Biochemist: A leucine on a helix of the Head Tail Connector Protein faces a cluster of phenylalanines on our nanobody.

The target sequence is MLEEIKNYLNITWEDEDIDNKLKSLIEQSKQSIKNLMGADIDFTKNLEMKELLFNRVRYAYNNAIEYFESNFAHEILRLQLQEGVKKLEK

The starting nanobody is QLQLVESGGGLVQAGGSLRLSCTASGSTFHMGWFRQGPGKEREFVAVINWSGSITYYVDSVKGRFTISRDNAKNTLYLQMNSLKSEDTAVYYCAAMSRSNYRFAYWGKGTRVTVSS

Computed backbone of the complex, before any changes:
């Protein structure tokens, strides 16, 4: 996942401090999204959630995390609905 | 606990309109409308956030249905215009729990029948 996010951010060079920062932001963002959805999320299988994860990391990395939820409010609401519908199946 | 009561269903001719209401027994978070047609699974229709500022619709109803809410009255609405026979269903009001972001509260439903 780290290498995928580095590609997403156009980080093509090696830098241990950047890598450690991104690893921390990835874990923070995974937990934040799981809380927002009220569900455990497999970010390797759910591509829409993976895209949301990458955007959260991008906002946090660029010192803009306070804008993430407002800018993605429609997508977050849609994904919250999707998780709610999955729990209604069966 | 939180109770949701739908009203406004009925029989209407294709091309007609109906307005559904859902009264909640207390304040609510995000809310939505779902429906279940004959022999079909329950499906999402529309959702609205707690303040009413954000809405989302299933593609088949976009431009025809409008979700809205009046928080002073604890009431959710669905305005249904240009009704089609495929809109025939039992319509359910639902409310999301703040604690787990799941649709935990459901009404008993109101039946809408669209005749051709």
């Amino acid at each position: 996942m780290l290498e995928e996010i580095k590609n997403y951010l156009n980080i093509t060079w090696e830098d241990e401090d950047i890598d450690n920062k991104l690893k921390s932001l990835i874990e923070q963002s995974k937990q934040s999204i799981k809380n927002l959805m009220g569900a455990d999320i497999d970010f390797t299988k759910n591509l829409e959630m993976k895209e949301l994860l990458f955007n959260r990391v991008r906002y946090a990395y660029n010192n803009a995390i306070e804008y993430f939820e407002s800018n993605f409010a429609h997508e977050i609401l849609r994904l919250q609905l999707q998780e709610g519908v999955k729990k209604l199946e069966k | 606990q939180l109770q949701l009561v739908e009203s406004g269903g009925g029989l209407v001719q294709a091309g007609g309109s109906l307005r559904l209401s859902c009264t909640a027994s207390g304040s609510t978070f995000h809310m939505g409308w779902f429906r279940q047609g004959p022999g079909k699974e329950r499906e999402f229709v529309a959702v609205i956030n707690w303040s009413g500022s954000i809405t989302y619709y299933v593609d088949s109803v976009k431009g025809r249905f409008t979700i809205s809410r009046d928080n002073a009255k604890n009431t959710l609405y669905l305005q249904m215009n240009s009704l089609k026979s495929e809109d025939t269903a039992v319509y359910y009001c639902a409310a999301m729990s703040r604690s787990n972001y799941r649709f935990a509260y459901w009404g008993k439903g109101t039946r809408v029948t669209v005749s051709s």

What surrounds that leucine?

Structural biologist: It is target L81, met by binder F34, F44 and F103. Target L77 and L88 extend a hydrophobic strip along the helix. Every structure here is computed, and every verdict on binding comes from a prediction about the interface, not a measurement. Numbering is sequential along each chain, with no antibody scheme.

Biochemist: What do the binder substitutions H30D and I54R do?

Structural biologist: They are predicted to destabilize the complex severely, so the start stays. Binder H30 originally rests on target L77, and I54 on A73, H74 and L77. Charges probably suit this largely nonpolar patch poorly, although the variant cannot be placed reliably.

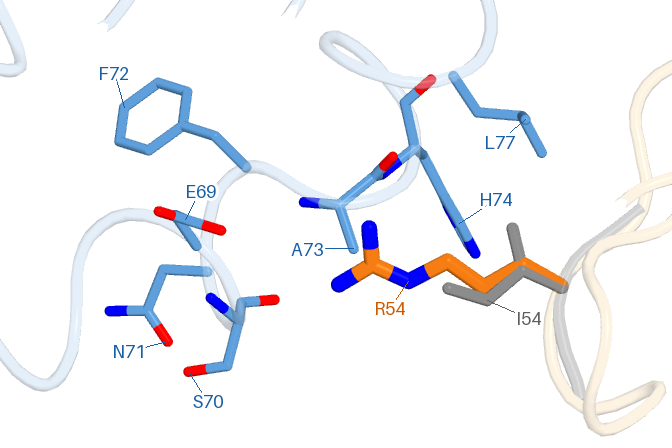
I54R overlaid on the earlier pose near target A73, H74 and L77, with the old side chain gray, the new one orange and target residues blue. Here and below, any dashes link polar atoms that lie close in one sampled model; some don't hold up in repeat predictions, and the text doesn't count them.

Biochemist: How about I54S with F103V?

Structural biologist: Predicted affinity falls. Binder I54 covers target A73, H74 and L77, while F103 meets L81. Smaller side chains could leave these surfaces exposed, but the new arrangement is uncertain.

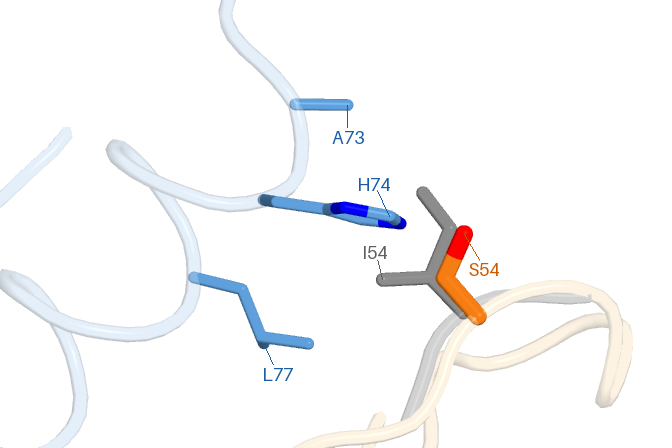
I54S overlaid on the earlier pose, beside target A73, H74 and L77.

Biochemist: And S51D with Y101G?

Structural biologist: That pair is expected to hurt. Binder S51 has no stable partner, whereas Y101 lies against target L36 and Q80. Glycine removes the ring and may loosen the loop, though there is no dependable model to confirm it.

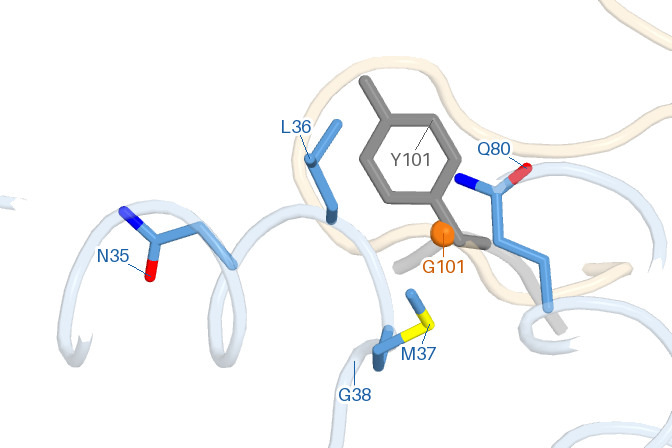
Y101G with target L36, M37, G38 and Q80.

Biochemist: What happens with Y56L and Y101L?

Structural biologist: Predicted affinity rises, making this the best design so far. Binder Y56 meets only target R78, while L56 also reaches L81 and Q82. Position 101 trades target L36 and Q80 for M37 and G38, and its backbone hydrogen-bonds to K87.

Elsewhere, binder H30 leaves target L77 for L81 and a hydrogen bond to Q80, F44 moves from L81 to V85, and V47 leaves L77. The smaller leucines seem to let the nanobody settle differently, but neither can take the credit alone.

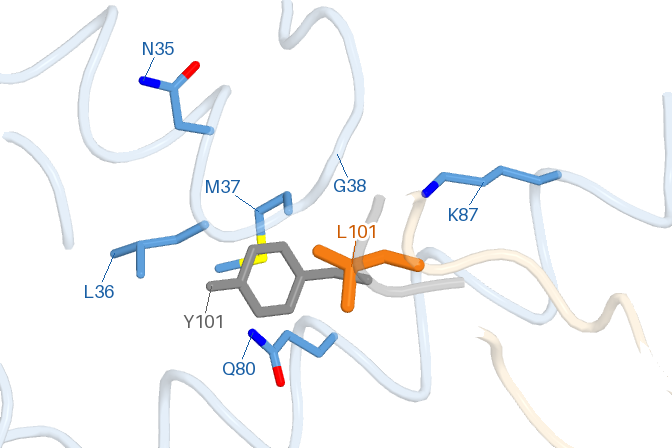
Y101L with target M37, G38, Q80 and K87.

Biochemist: With both leucines carried forward, what do N49Y and L101I do?

Structural biologist: The variant underperforms badly in silico. Binder N49 only grazes target L77 and L81, whereas Y49 presses on A73 and L77. I101 keeps target M37 and G38 and adds Q80, but loses the backbone bond to K87. Binder H30, F44 and V47 return to their starting partners, suggesting that the new seating is partly undone.

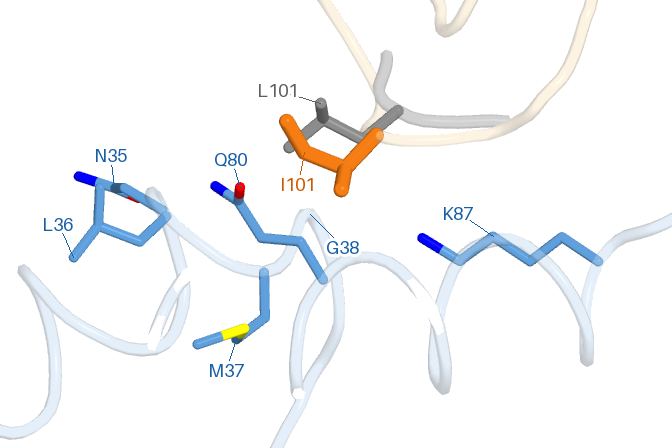
L101I with target M37, G38, Q80 and K87.

Biochemist: What about V47N, N49S and I54V together?

Structural biologist: They are predicted to stabilize the complex, and all are carried forward. Binder N47 gives up target V85 but stays against L81 and hydrogen-bonds to its backbone. S49 settles onto target L77, and V54 keeps the isoleucine's partners, H74, L77, R78 and L81. Binder N100 also gains a backbone hydrogen bond to target K87. Smaller residues at 49 and 54 may permit a closer fit, although their effects are not separated.

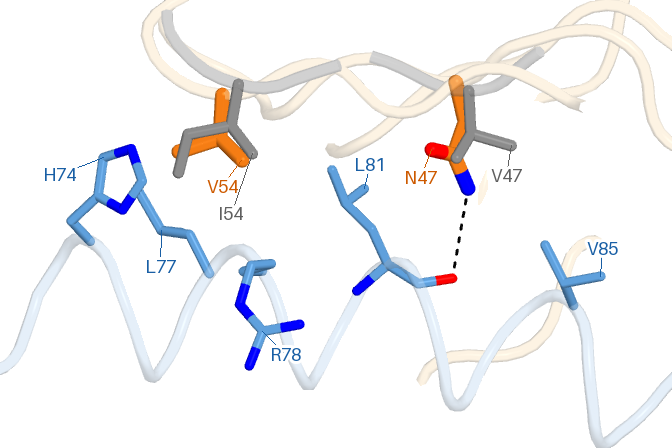
I54V and V47N with target H74, L77, R78, L81 and V85.

Biochemist: From there, how do V54I, L56Y and L101Y fare?

Structural biologist: Predicted affinity falls sharply. Binder position 54 loses target R78, position 56 exchanges Q82 for R78, and S49 leaves L77. Y101 keeps the leucine's contacts and adds target L36 and Q80, so a wider reach does not ensure a better design. The bulky rings may disturb the fit along the helix.

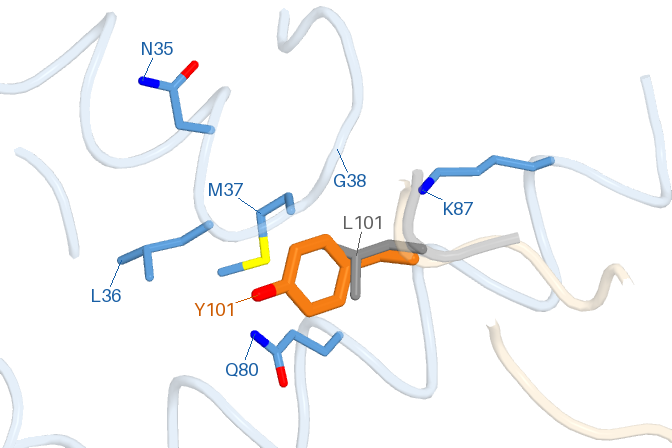
L101Y with target L36, M37, G38, Q80 and K87.

Biochemist: And S51D with V54I?

Structural biologist: Predicted affinity is essentially unchanged, so the best design so far stands. Binder D51 merely brushes target L77, where serine has no lasting contact, and I54 meets the same residues as valine. Both substitutions look tolerable, unless their effects cancel.

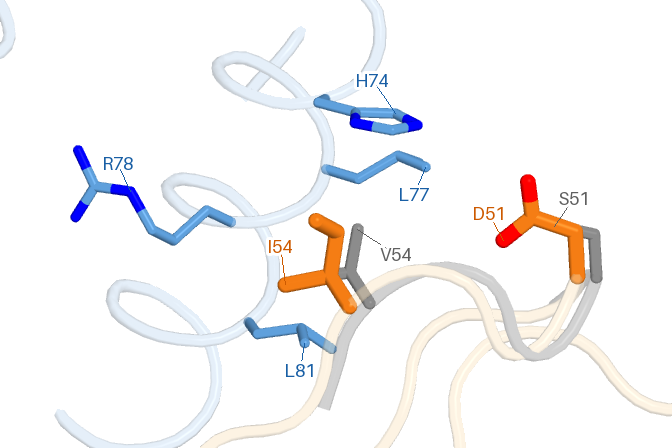
V54I and S51D with target H74, L77, R78 and L81.

Biochemist: What comes of M96Y and L101M?

Structural biologist: They are expected to hurt considerably. Binder M96 skims target Q80 and G84, and tyrosine adds only glancing contact with M37 and K87. M101 preserves the leucine's contacts, but target K87 loses its bond to binder N100 and its packing with R102. That disturbance of the loop may be the cost.

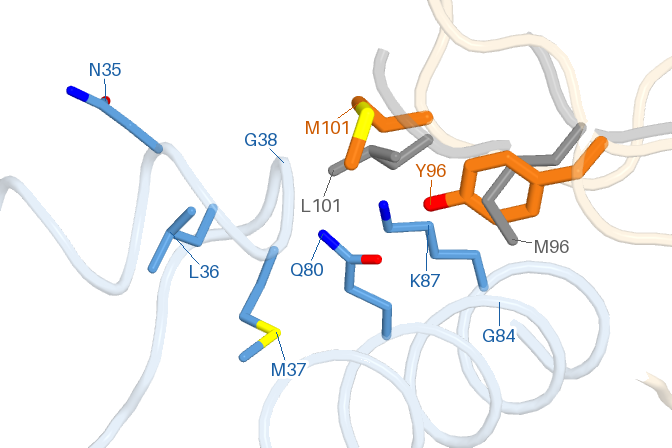
L101M and M96Y with target M37, G38, Q80, G84 and K87.

Biochemist: How does the trial of N47P and L56Q turn out?

Structural biologist: It underperforms heavily in silico. Binder P47 still touches target L81 but lacks the asparagine's hydrogen bond. L56 sits against target L81 and Q82, whereas Q56 hardly engages them or R78. A polar amide is probably a poor cover for the target's leucine, and proline may also strain the binder's strand.

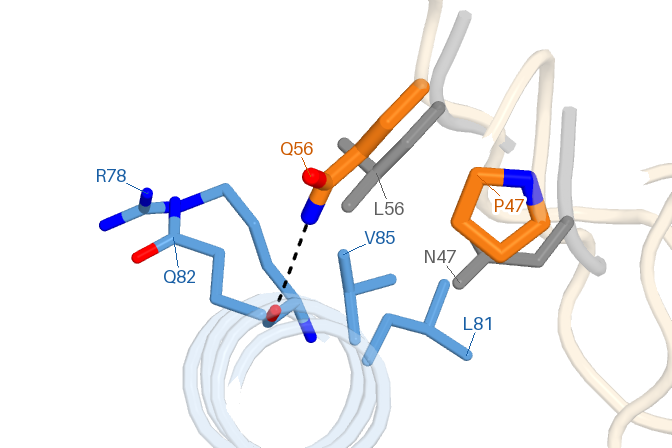
L56Q and N47P with target R78, L81, Q82 and V85.

Biochemist: What about H30L with V54I?

Structural biologist: Predicted affinity falls steeply, and no trustworthy pose emerges. Binder H30 lies on target L81 and hydrogen-bonds to Q80, a bond that a leucine side chain cannot make. Since V54I is tolerated alongside S51D, losing the histidine is the likelier cause.

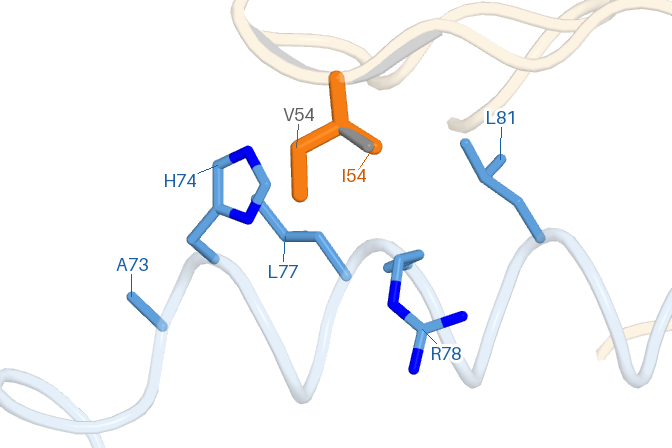
V54I overlaid on the earlier pose, beside target H74, L77, R78 and L81.

Biochemist: And V54S with F103V?

Structural biologist: They are predicted to destabilize the complex greatly. Binder V54 covers target H74, L77, R78 and L81, while F103 now lies over G84 and L88. The variant's placement is unresolved, but it plausibly gives up hydrophobic cover at both ends of the strip.

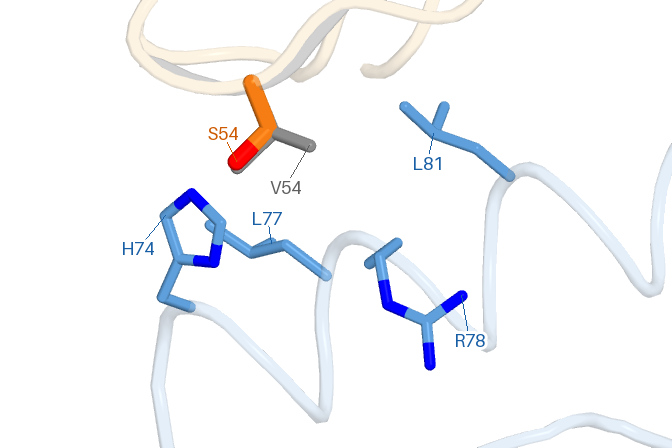
V54S overlaid on the earlier pose, beside target H74, L77, R78 and L81.

Biochemist: What do N47V and S51D do?

Structural biologist: This variant outperforms in silico and becomes the best design so far. Binder V47 gives up the hydrogen bond to target L81 but packs against both L81 and V85, a natural match for a nonpolar side chain. Binder L101 also gains target Q80. D51 makes only faint contact with target L77, so the valine is easier to rationalize, though this trial does not isolate it.

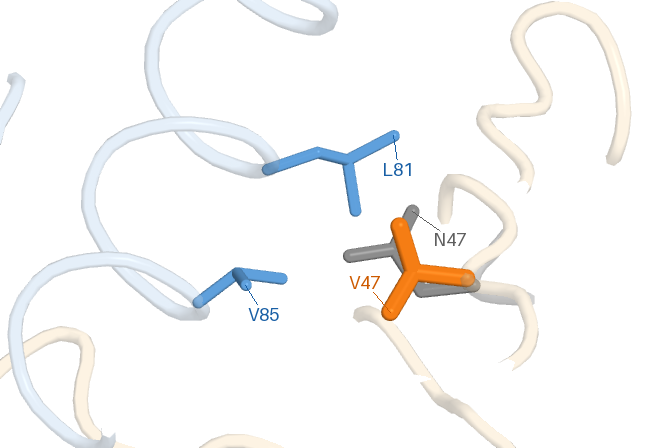
N47V with target L81 and V85.

Biochemist: With those kept, how do S49T and D51I fare?

Structural biologist: They are expected to hurt a great deal. Binder T49 adds target L81 to the serine's contact with L77, while position 51 loses its light touch there. Meanwhile binder V54 loses target L77, N100 its bond to K87, and L101 its contact with Q80. The threonine's extra methyl may act as a wedge, though removing the charge at 51 could matter too.

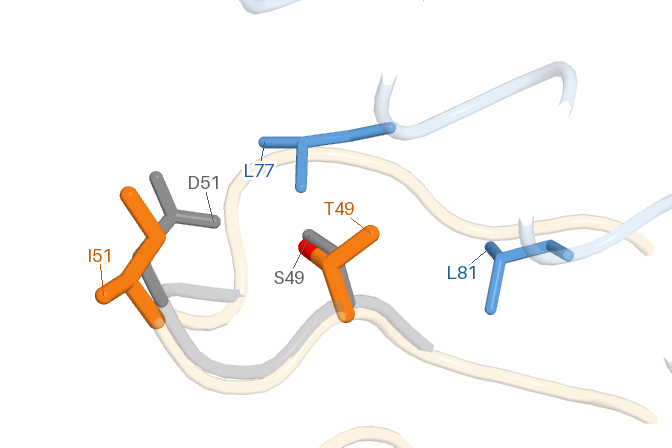
S49T and D51I with target L77 and L81.

Biochemist: What happens with V54Q and M96Y?

Structural biologist: Predicted affinity falls a long way. Unlike valine, binder Q54 misses target L81, and Y96 remains as loosely engaged as methionine. Binder W50 gains target L77, but L101 loses Q80, and N100 and R102 lose their holds on K87. Those K87 losses appear in both trials containing M96Y, which suggests that the ring displaces the loop.

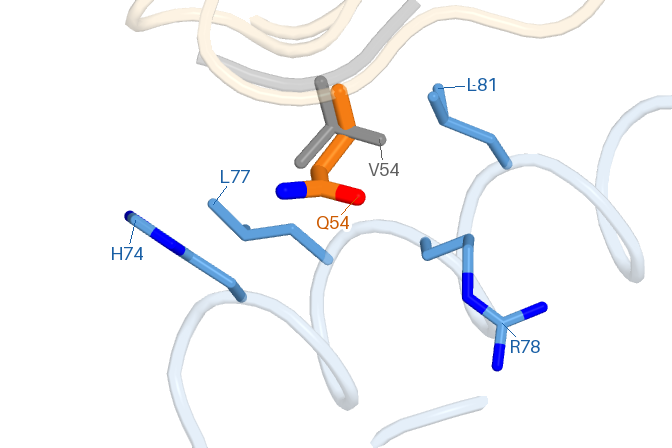
V54Q with target H74, L77, R78 and L81.

Biochemist: And L101Y with F103P?

Structural biologist: The pair is predicted to destabilize the complex strongly. Binder Y101 hydrogen-bonds to target Q80 and the backbone of L36, but abandons G38 and K87. P103 scarcely reaches target G84 and misses L88, both of which phenylalanine covers. The bonds from binder H30 to target Q80 and from N100 to K87 also disappear. The new hydrogen bonds apparently cannot repay these losses.

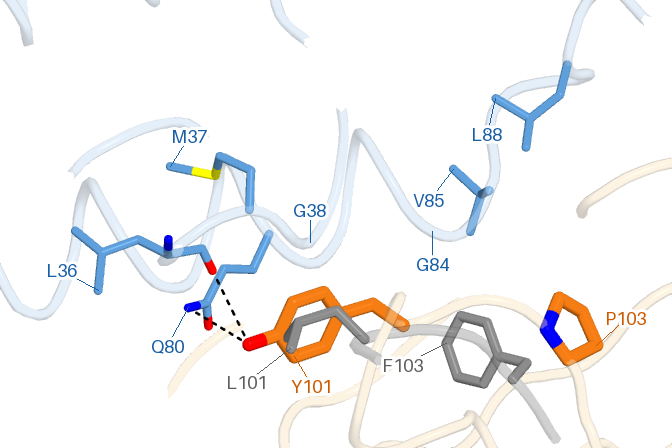
L101Y and F103P with target L36, M37, Q80, G84 and L88.

Biochemist: How about V54I, M96L and L101F?

Structural biologist: That combination underperforms by a wide margin in silico. Binder I54 keeps the valine's partners, L96 loses a faint touch on target Q80, and F101 loses Q80 while retaining M37, G38 and K87. Binder S49 leaves target L77, and F103 gains V85. These modest shifts do not readily explain so large a drop.

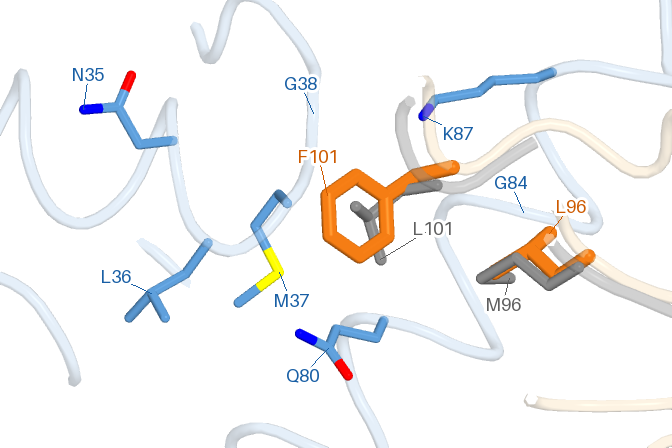
L101F and M96L with target M37, G38, Q80, G84 and K87.

Biochemist: What comes of V47W and L101I?

Structural biologist: They are expected to hurt severely, and the resulting geometry is uncertain. Tryptophan may be too large for the space binder V47 fills against target L81 and V85. Isoleucine branches nearer the backbone than leucine, which could disturb the bond from binder position 101 to target K87.

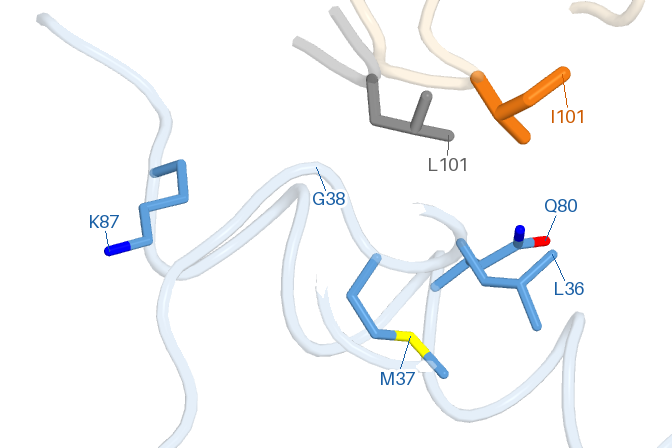
L101I with target M37, G38, Q80 and K87.

Biochemist: And V54R with L56Y?

Structural biologist: Predicted affinity falls drastically. Binder V54 and L56 both lean on target R78 and L81. An arginine would bring positive charge near R78, and tyrosine would add bulk, but without a reliable pose, repulsion and crowding remain inferences.

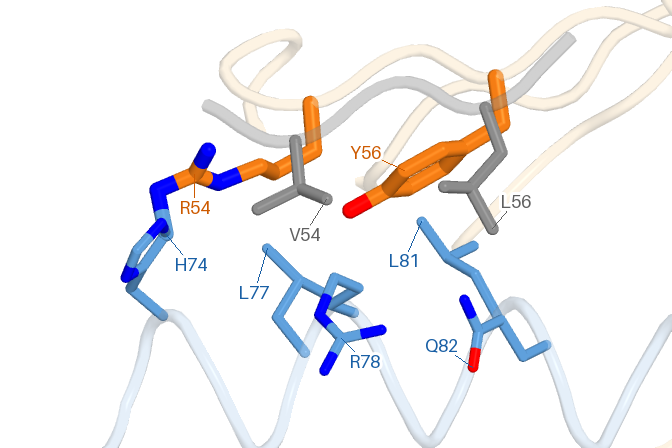
V54R and L56Y overlaid on the earlier pose, beside target H74, L77, R78, L81 and Q82.

Biochemist: Which design is best overall?

Structural biologist: The one carrying N49S, S51D, I54V, Y56L and Y101L, with position 47 back at valine. It far outperforms the start in silico, and its interface is predicted with confidence.

Its sequence is QLQLVESGGGLVQAGGSLRLSCTASGSTFHMGWFRQGPGKEREFVAVISWDGSVTLYVDSVKGRFTISRDNAKNTLYLQMNSLKSEDTAVYYCAAMSRSNLRFAYWGKGTRVTVSS

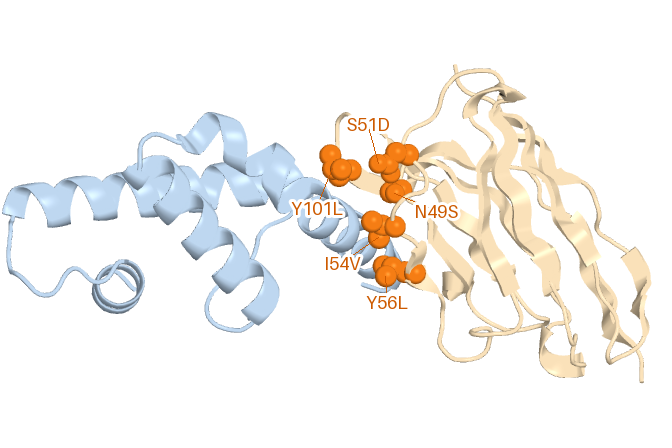
The whole final complex, with the target pale blue, the binder pale orange and side chains that differ from the start as orange spheres.

Biochemist: So what does this target want from a binder?

Structural biologist: The predictions favor compact nonpolar side chains around target L77, L81 and V85: valine at binder 47, valine or possibly isoleucine at 54, and leucine at 56, with a small serine at 49. Aromatics fit farther along, with binder F44 on target V85, and F34, F103 and W106 around L88.

They also favor binder H30 hydrogen-bonding to target Q80, and a leucine at 101 against target M37, G38 and Q80. In that loop, the backbones of N100 and L101 bond to target K87 while binder R102 lies against it.

Because the substitutions come in groups, each preference is an inference. The predictions argue against polar or charged residues at binder 54, glutamine or tyrosine at 56, large rings at 47, 49, 96 or 101, replacing H30, and shrinking F103. An added contact is not expected to help if it unseats the rest of the interface.